# Shaping a nanobody interface for a bacterial RNA-binding protein

The target was an RNA-binding protein from Eubacteriales, possibly a single domain of it, and the binder was a nanobody (VHH). All structures and binding outcomes described here were computed, and none came from an assay.

Target sequence: MMERLPFEIGRAVQSRQGRDAGRCFVILQVVDEQFVMMADGLTRKLDHPKKKKVKHLHPKPCKMEGVAEGIASRQLLDSDLRKFLKANGLEIDQPLCKEG

Starting nanobody: QVQLVETGGGLVQAGGSLRLSCAASGNISSIDIMGWFRQAPGKQRELVAAIYSSGTIVYADSVKGRFTISRDNTKGSVYLQMNSLKPEDTAVYYCAAYIWDESGRFVDYWGRGTQVTVSS

This is the structural model for those sequences.
């Protein structure tokens, strides 16, 4: 079964553009049809995440569980984001190669 | 700036119901998350339920199936329907609102709280 990868809270994404190009993040909030809030716990932290257009993001097949709960309860940590990304091979800044 | 005012608390018998309301005023269109916390005497404040502007809802395990959170985004109001109340639900209930502001800073606002007392 082929599934579309939705832009949803907890979804890992890779940025296509700007200062964040090539880096991976976790979606913290879906603002509207065009924008999300995202963080990686390193360059974009939970208390100062980045608002990013979804068209500038590639969704990744992994999703972090418990993000919505952790944000609302104030128990989610920047280190939790870093651990999730590392566990999925996404922590390292990935150069934007033309082949992707 | 956002101001939050809770109403609907009170005394109720075990097994009963209450509906809490929280009215938000000020810059309500920018609120990303609204929710309810509670604090019983001698305990830490804990999340009860939250609702995201995207429609995502979360509940604490202890209230799941008994409490229902809902939100009226046009009024900036959030509601907590509390059914099958137990003495363990006795606490001060606080409304909270969270915003990631234009600079991206995470900012929270809190109401003054409303007392809920469940007698056996």
């Amino acid at each position: 079964m082929m599934e579309r990868l939705p832009f949803e809270i907890g979804r890992a994404v890779q940025s296509r553009q700007g200062r964040d190009a090539g880096r991976c993040f976790v979606i913290l909030q879906v603002v509207d049809e065009q924008f999300v809030m995202m963080a990686d716990g390193l360059t974009r932290k939970l208390d100062h995440p980045k608002k990013k257009k979804v068209k500038h993001l590639h969704p990744k097949p992994c999703k972090m569980e418990g993000v919505a709960e952790g944000i609302a309860s104030r128990q989610l940590l920047d280190s939790d984001l870093r651990k999730f990304l590392k566990a999925n091979g996404l922590e390292i800044d990935q150069p934007l190669c033309k082949e992707g | 700036q956002v101001q939050l005012v809770e109403t609907g608390g009170g005394l109720v018998q075990a097994g009963g119901s209450l509906r809490l309301s929280c009215a938000a005023s000020g810059n309500i269109s920018s609120i990303d998350i609204m929710g309810w916390f509670r604090q019983a005497p001698g305990k830490q404040r804990e999340l009860v339920a939250a609702i995201y502007s995207s429609g995502t809802i979360v509940y604490a395990d202890s209230v799941k199936g008994r409490f229902t959170i809902s939100r009226d985004n046009t009024k900036g109001s959030v509601y907590l329907q509390m059914n099958s109340l137990k003495p363990e639900d006795t606490a001060v209930y606080y409304c909270a609102a969270y915003i990631w502001d234009e600079s991206g800073r995470f900012v929270d606002y809190w109401g003054r709280g409303t007392q809920v007392t469940v007698s056996s």

Residues are numbered sequentially along each chain, without an antibody numbering scheme. The site on the target spanned a helical stretch from Val67 to Ser73, strand residues including Leu28, Gln29, Val30 and Met37, and loop residues Ile9, Leu46 to Pro49, and Arg74. Each new design mutated the working design, the best nanobody up to that point, and was compared with it.

## CDR2 and the end of CDR3

The model indicated that S53A left the interface about as strong as before. In CDR2, Ser53 had formed a hydrogen bond with target Gln29, whereas alanine, lacking the hydroxyl, only grazed that residue. The bond therefore seemed dispensable, but with nothing gained, serine stayed.

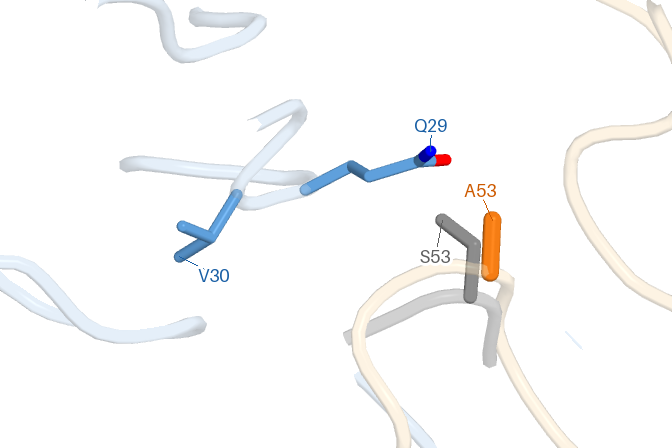
S53A beside target Gln29 and Val30, with the old side chain in gray, the new one in orange and target residues in blue. Throughout, dashed lines are the polar contacts of just the one model drawn; some don't hold up in repeat predictions, and the text doesn't count them.

Consider D108S. Relative to the working design, predicted affinity fell sharply. Asp108, near the end of CDR3, had made a salt bridge with target Arg74. Serine is shorter and uncharged, so it could not reproduce that pairing, and the model found no reliable binding arrangement.

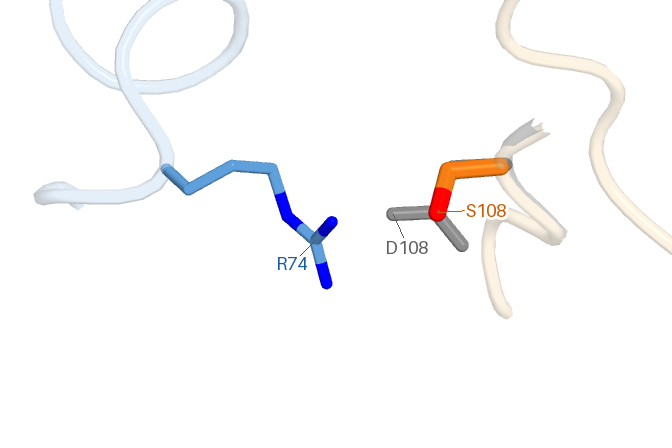
D108S near target Arg74, with the variant laid onto the earlier design's pose.

A calculation on D108W suggested that it badly hurt binding. Tryptophan can stack against arginine, but this nanobody could not be placed on the target with confidence. Aromatic surface was apparently no substitute for a negative charge opposite target Arg74, and aspartate was retained.

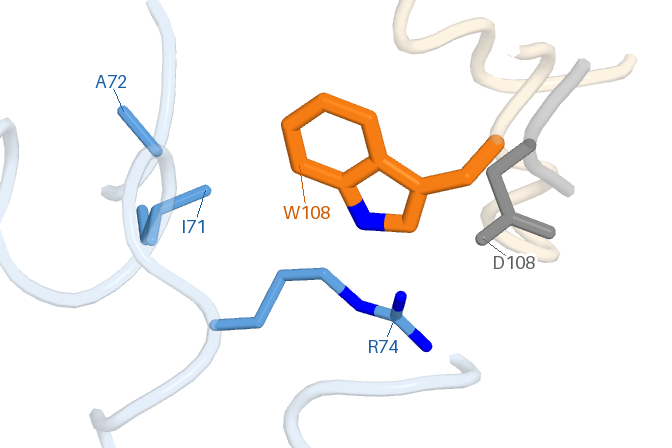
D108W with target Ile71, Ala72 and Arg74.

The binder bearing Y52L was predicted to engage the target far less tightly than the working design. Tyr52 in CDR2 had rested against target Ile9 and Ala68 and hydrogen-bonded to the Ala68 backbone. Leucine kept hydrophobic character but gave up the ring and hydroxyl, and no dependable pose emerged.

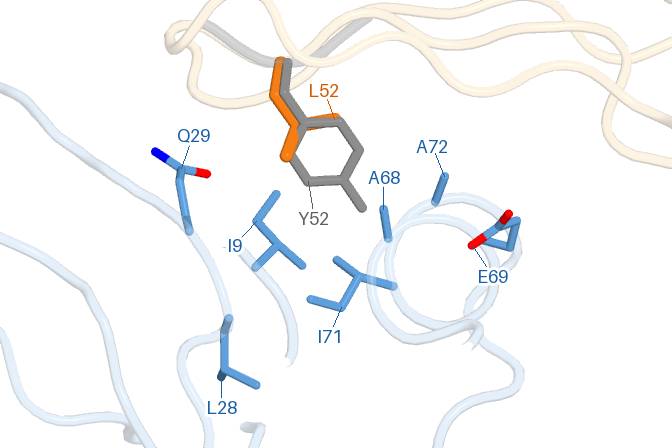
Y52L among target residues including Ile9, Ala68 and Ala72.

According to the model, Y52H severely compromised binding. Histidine is aromatic and can form hydrogen bonds, yet the placement of this nanobody was also uncertain. Its shorter side chain probably could not span the distance that tyrosine covered to the target helix. Tyr52 stayed.

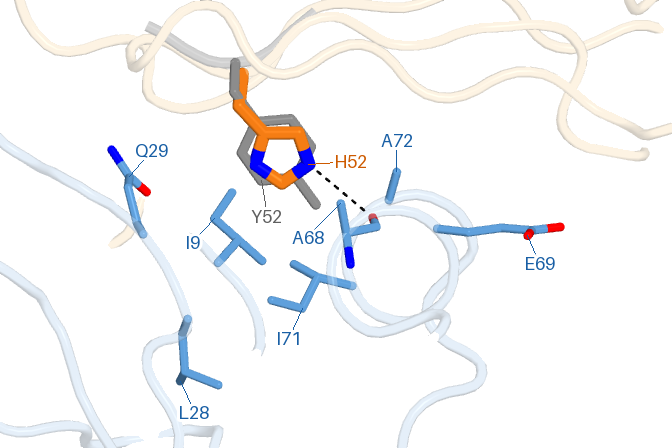
Y52H with target Ile9, Ala68, Ile71 and their neighbors.

## The middle of CDR3

The model indicated that W100Y strengthened the interface, and this became the working design. Trp100 had packed against target Leu28, Gln29, Met37, Pro49 and Ile71, with a hydrogen bond to the Leu46 backbone. Tyrosine kept only the packing on Gln29, Met37 and Pro49. The smaller ring may have fitted more easily, although the contacts alone did not explain the gain.

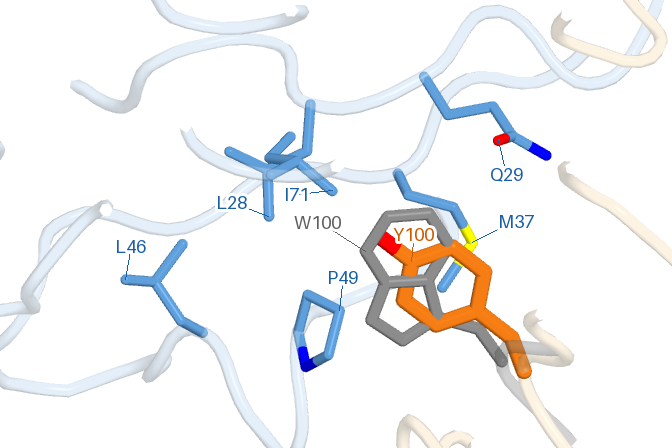
W100Y amid target Leu28, Gln29, Met37, Leu46, Pro49 and Ile71.

Next, take S103R together with R105D. The pair greatly lowered computed affinity and left no trustworthy pose. The backbone of the binder's Ser103 had hydrogen-bonded to target His48, while its Arg105 had brushed target Asp47 and His48. Aspartate near Asp47 might have been repelled, or the bulky new arginine might have disturbed the loop. Neither mutation was tested alone, and neither was kept.

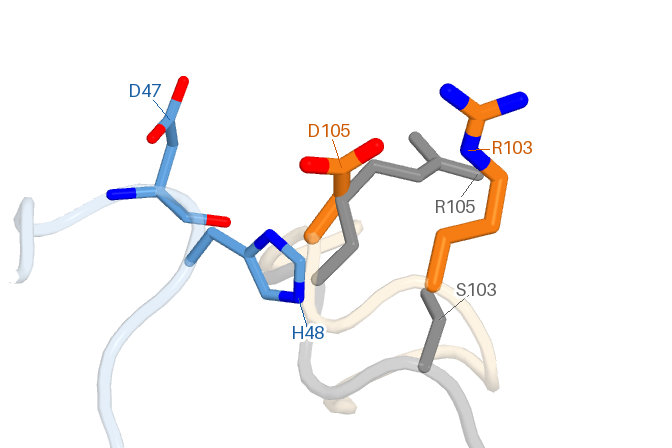
S103R and R105D near target Asp47 and His48, with the variant laid onto the earlier design's pose.

## CDR2 at the strand and helix

In the calculation, S54D seemed to hurt binding greatly. Ser54 had made only glancing contact with target Val30, yet with aspartate the model could not settle on a bound arrangement. A charge beside a nonpolar side chain may have been costly to strip of water. Serine was retained.

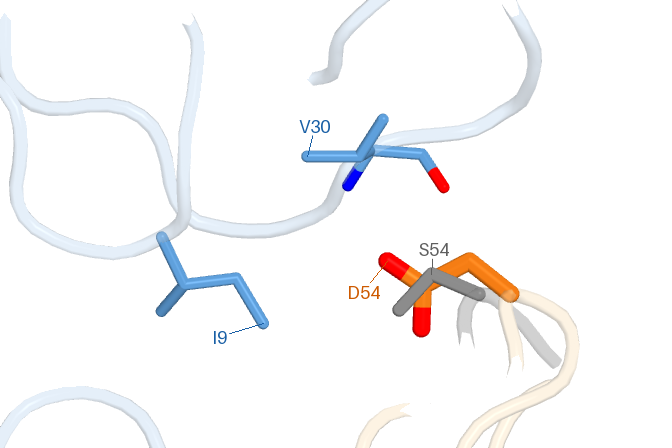
S54D beside target Ile9 and Val30.

The binder bearing V58I was expected to hold the target less tightly than the working design. Like valine, isoleucine lay against target Ala68 and Glu69, but the binder's Thr56 lost its packing on target Ile9. The extra methyl group may have nudged CDR2 out of position, and the mutation was dropped.

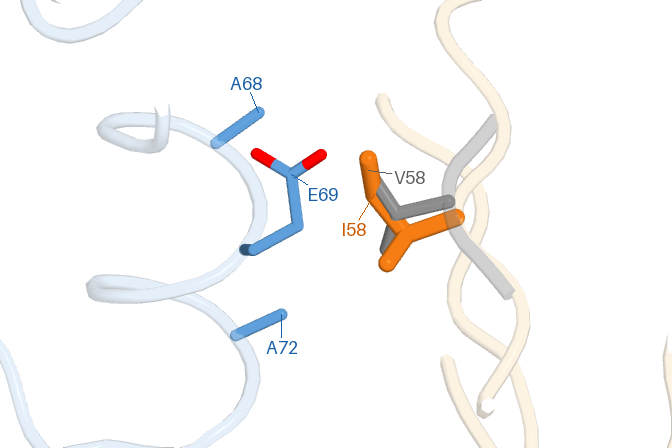
V58I against target Ala68, Glu69 and Ala72.

## Along the CDR3 loop

By the model's estimate, G104F compromised binding. Gly104 had lightly touched target Asp47, His48 and Pro49, whereas phenylalanine reached target Met37 and Lys51. The added packing brought no net benefit, perhaps because the large ring strained the loop, so glycine remained.

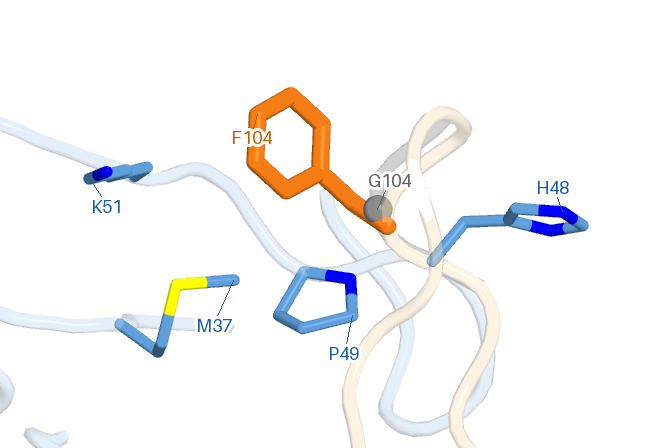
G104F with target Met37, His48, Pro49 and Lys51.

The model indicated that Y98L greatly weakened the interface. Tyr98 had packed against target Ala72 and Arg74 and hydrogen-bonded to the Ala72 backbone. Leucine offered neither a flat ring nor a hydroxyl, and the complex could not be modelled reliably. Tyrosine stayed, though which feature mattered more was unresolved.

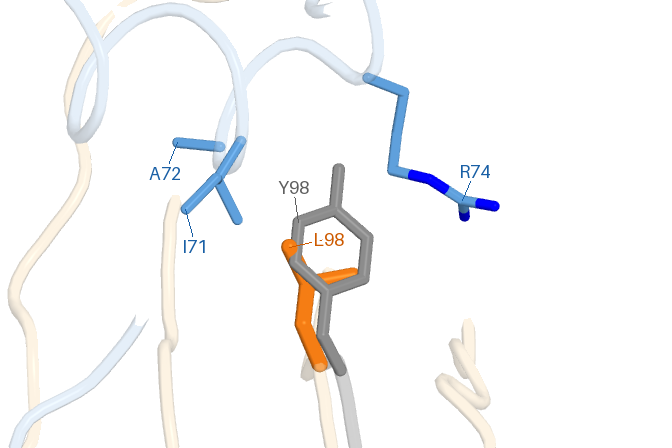
Y98L near target Ile71, Ala72 and Arg74.

Consider Y100E. Predicted affinity dropped far below that of the working design, and no credible pose was found. Tyr100 had covered target Gln29, Met37 and Pro49, a largely nonpolar patch. Since tryptophan and tyrosine had both been accommodated, the patch probably suited a ring better than a carboxylate. Tyr100 was retained.

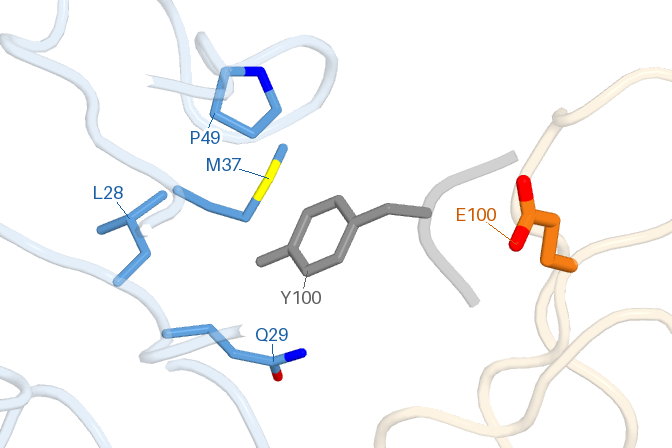
Y100E by target Leu28, Gln29, Met37 and Pro49, with the variant laid onto the earlier design's pose.

A calculation on F106P suggested that it helped binding, and it joined W100Y in the working design. Phe106 had packed against target Asp47, Ile71 and Arg74 and shared a backbone hydrogen bond with Asp47. Proline, which has no backbone NH, kept only the packing on Asp47.

Nearby binder contacts shifted too. Framework residue Phe37 gained packing on target Arg74, while Tyr98 exchanged its packing and hydrogen bond at target Ala72 for packing on Ile71. Proline may have stiffened the loop while making room for these neighbors.

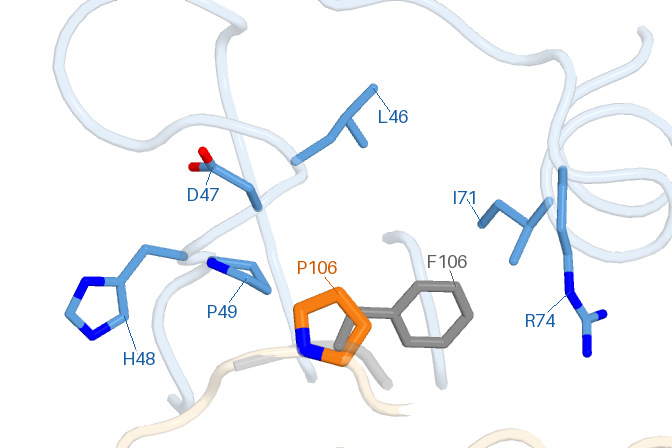
F106P with target Leu46 to Pro49, Ile71 and Arg74.

## Contacts around Gln29, Ala68 and Arg74 of the target

The binder bearing S53G was predicted to engage the target much less tightly than the working design. By now Ser53 only skimmed target Gln29 and Val30, and glycine made no lasting contact. Because alanine had been tolerated earlier, the likelier cause was loss of the beta carbon or added flexibility in CDR2, rather than loss of the hydroxyl. Serine stayed.

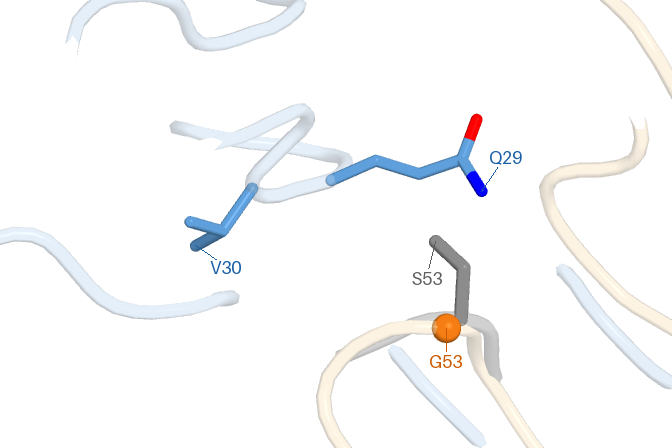
S53G beside target Gln29 and Val30.

According to the model, Y52K was highly damaging to binding. In the working design, Tyr52 packed against target Ile9 and Ala68 and hydrogen-bonded to the backbone of both Ala68 and Ala72. Lysine had length, but its flexible, charged chain presumably suited this nonpolar surface poorly. No convincing pose emerged, and the mutation was discarded.

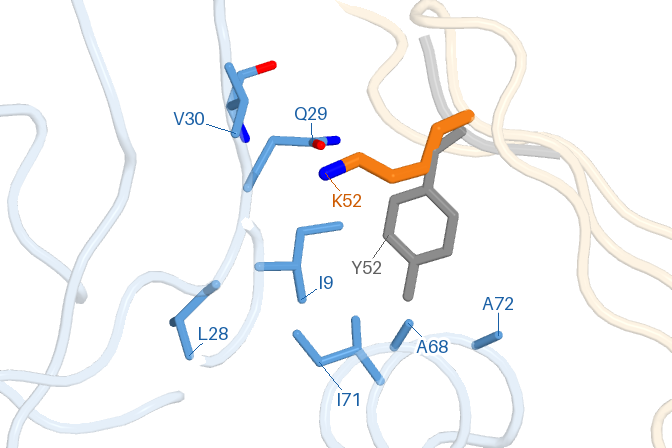
Y52K among target residues including Ile9, Ala68 and Ala72, with the variant laid onto the earlier design's pose.

The model indicated that D108L substantially weakened the interface, leaving the nanobody's position uncertain. Leucine resembles aspartate in size and branching but cannot form a salt bridge with target Arg74. Together with the serine and tryptophan designs, this pointed to charge as the reason for keeping Asp108.

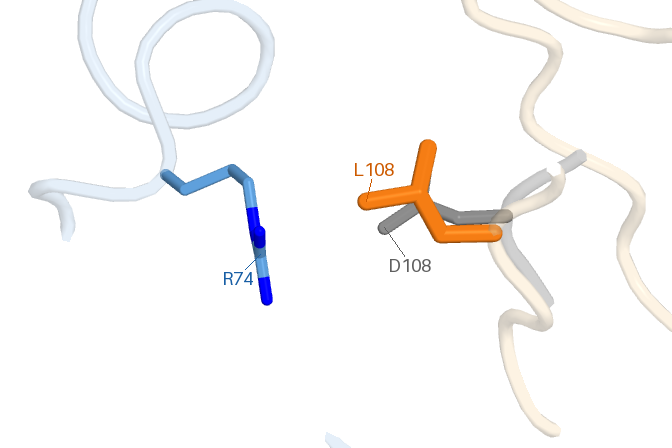
D108L opposite target Arg74.

Now take Y52M. Computed affinity was lower than that of the working design, though the drop was milder than for the other replacements at this position. Methionine kept the packing on target Ala68 but lost Ile9 and the hydrogen bonds to the helix backbone. Its long, uncharged chain apparently filled only part of tyrosine's role, and Tyr52 remained.

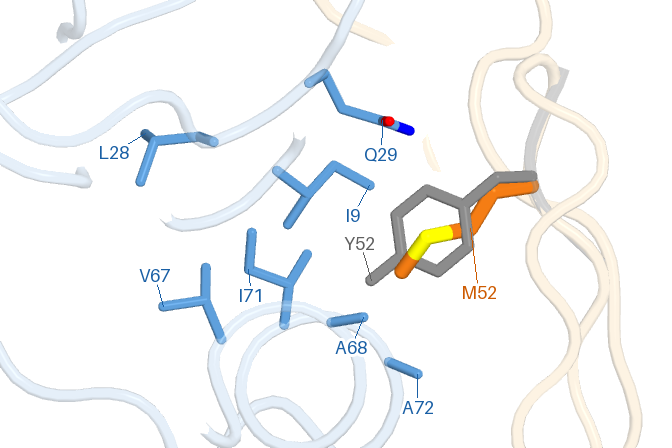
Y52M with target Ile9, Ala68, Ala72 and surrounding residues.

## CDR1 and the tip of CDR3

In the calculation, I28T combined with G104N seemed to help binding, and both were carried forward. Binder position 28, in CDR1, had no persistent target contact as either isoleucine or threonine. Gly104 had grazed target Met37, His48 and Pro49, whereas asparagine packed against Met37. Asparagine tolerates many turn conformations favored by glycine and may have fitted where phenylalanine had not. An indirect effect of I28T was also possible, so neither mutation could be credited alone.

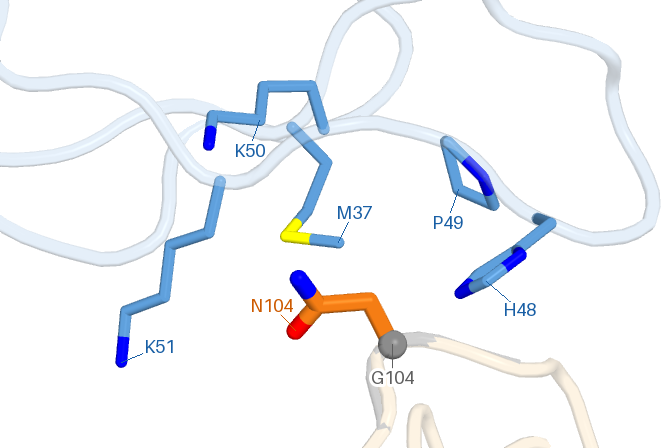
G104N near target Met37 and His48 to Lys51.

## What the target favors in a binder

The best design carried I28T, W100Y, G104N and F106P. It was predicted to bind far better than the starting nanobody, with a confidently modelled interface.

Final nanobody: QVQLVETGGGLVQAGGSLRLSCAASGNTSSIDIMGWFRQAPGKQRELVAAIYSSGTIVYADSVKGRFTISRDNTKGSVYLQMNSLKPEDTAVYYCAAYIYDESNRPVDYWGRGTQVTVSS

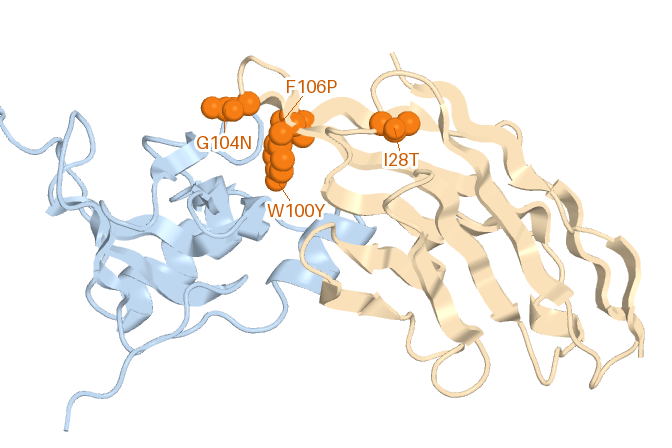
The final complex, with the target in pale blue, the binder in pale orange and side chains that differ from the start as orange spheres.

The predictions favored a negative charge at binder position 108, paired with target Arg74, and tyrosines at positions 52, 98 and 100. Tyr52 combined packing on target Ile9 and Ala68 with hydrogen bonds to the helix backbone. Tyr98 lay against target Ile71 and Arg74, and Tyr100 covered target Gln29, Met37 and Pro49. The binder's framework residues Phe37 and Leu47 also rested around target Ser73, although they were never varied.

Around these anchors, the predictions favored compact binder side chains: serine or alanine at 53, serine at 54, valine at 58, proline at 106, and asparagine at 104 when accompanied by Thr28. They argued against neutralizing Asp108, replacing Tyr52 or Tyr98, placing acids at 54 or 100, using glycine at 53, adding bulk at 58 or a large ring at 104, and combining S103R with R105D. More contact was not in itself an advantage, since the smaller residues Tyr100 and Pro106 each touched less of the target and still improved predicted binding.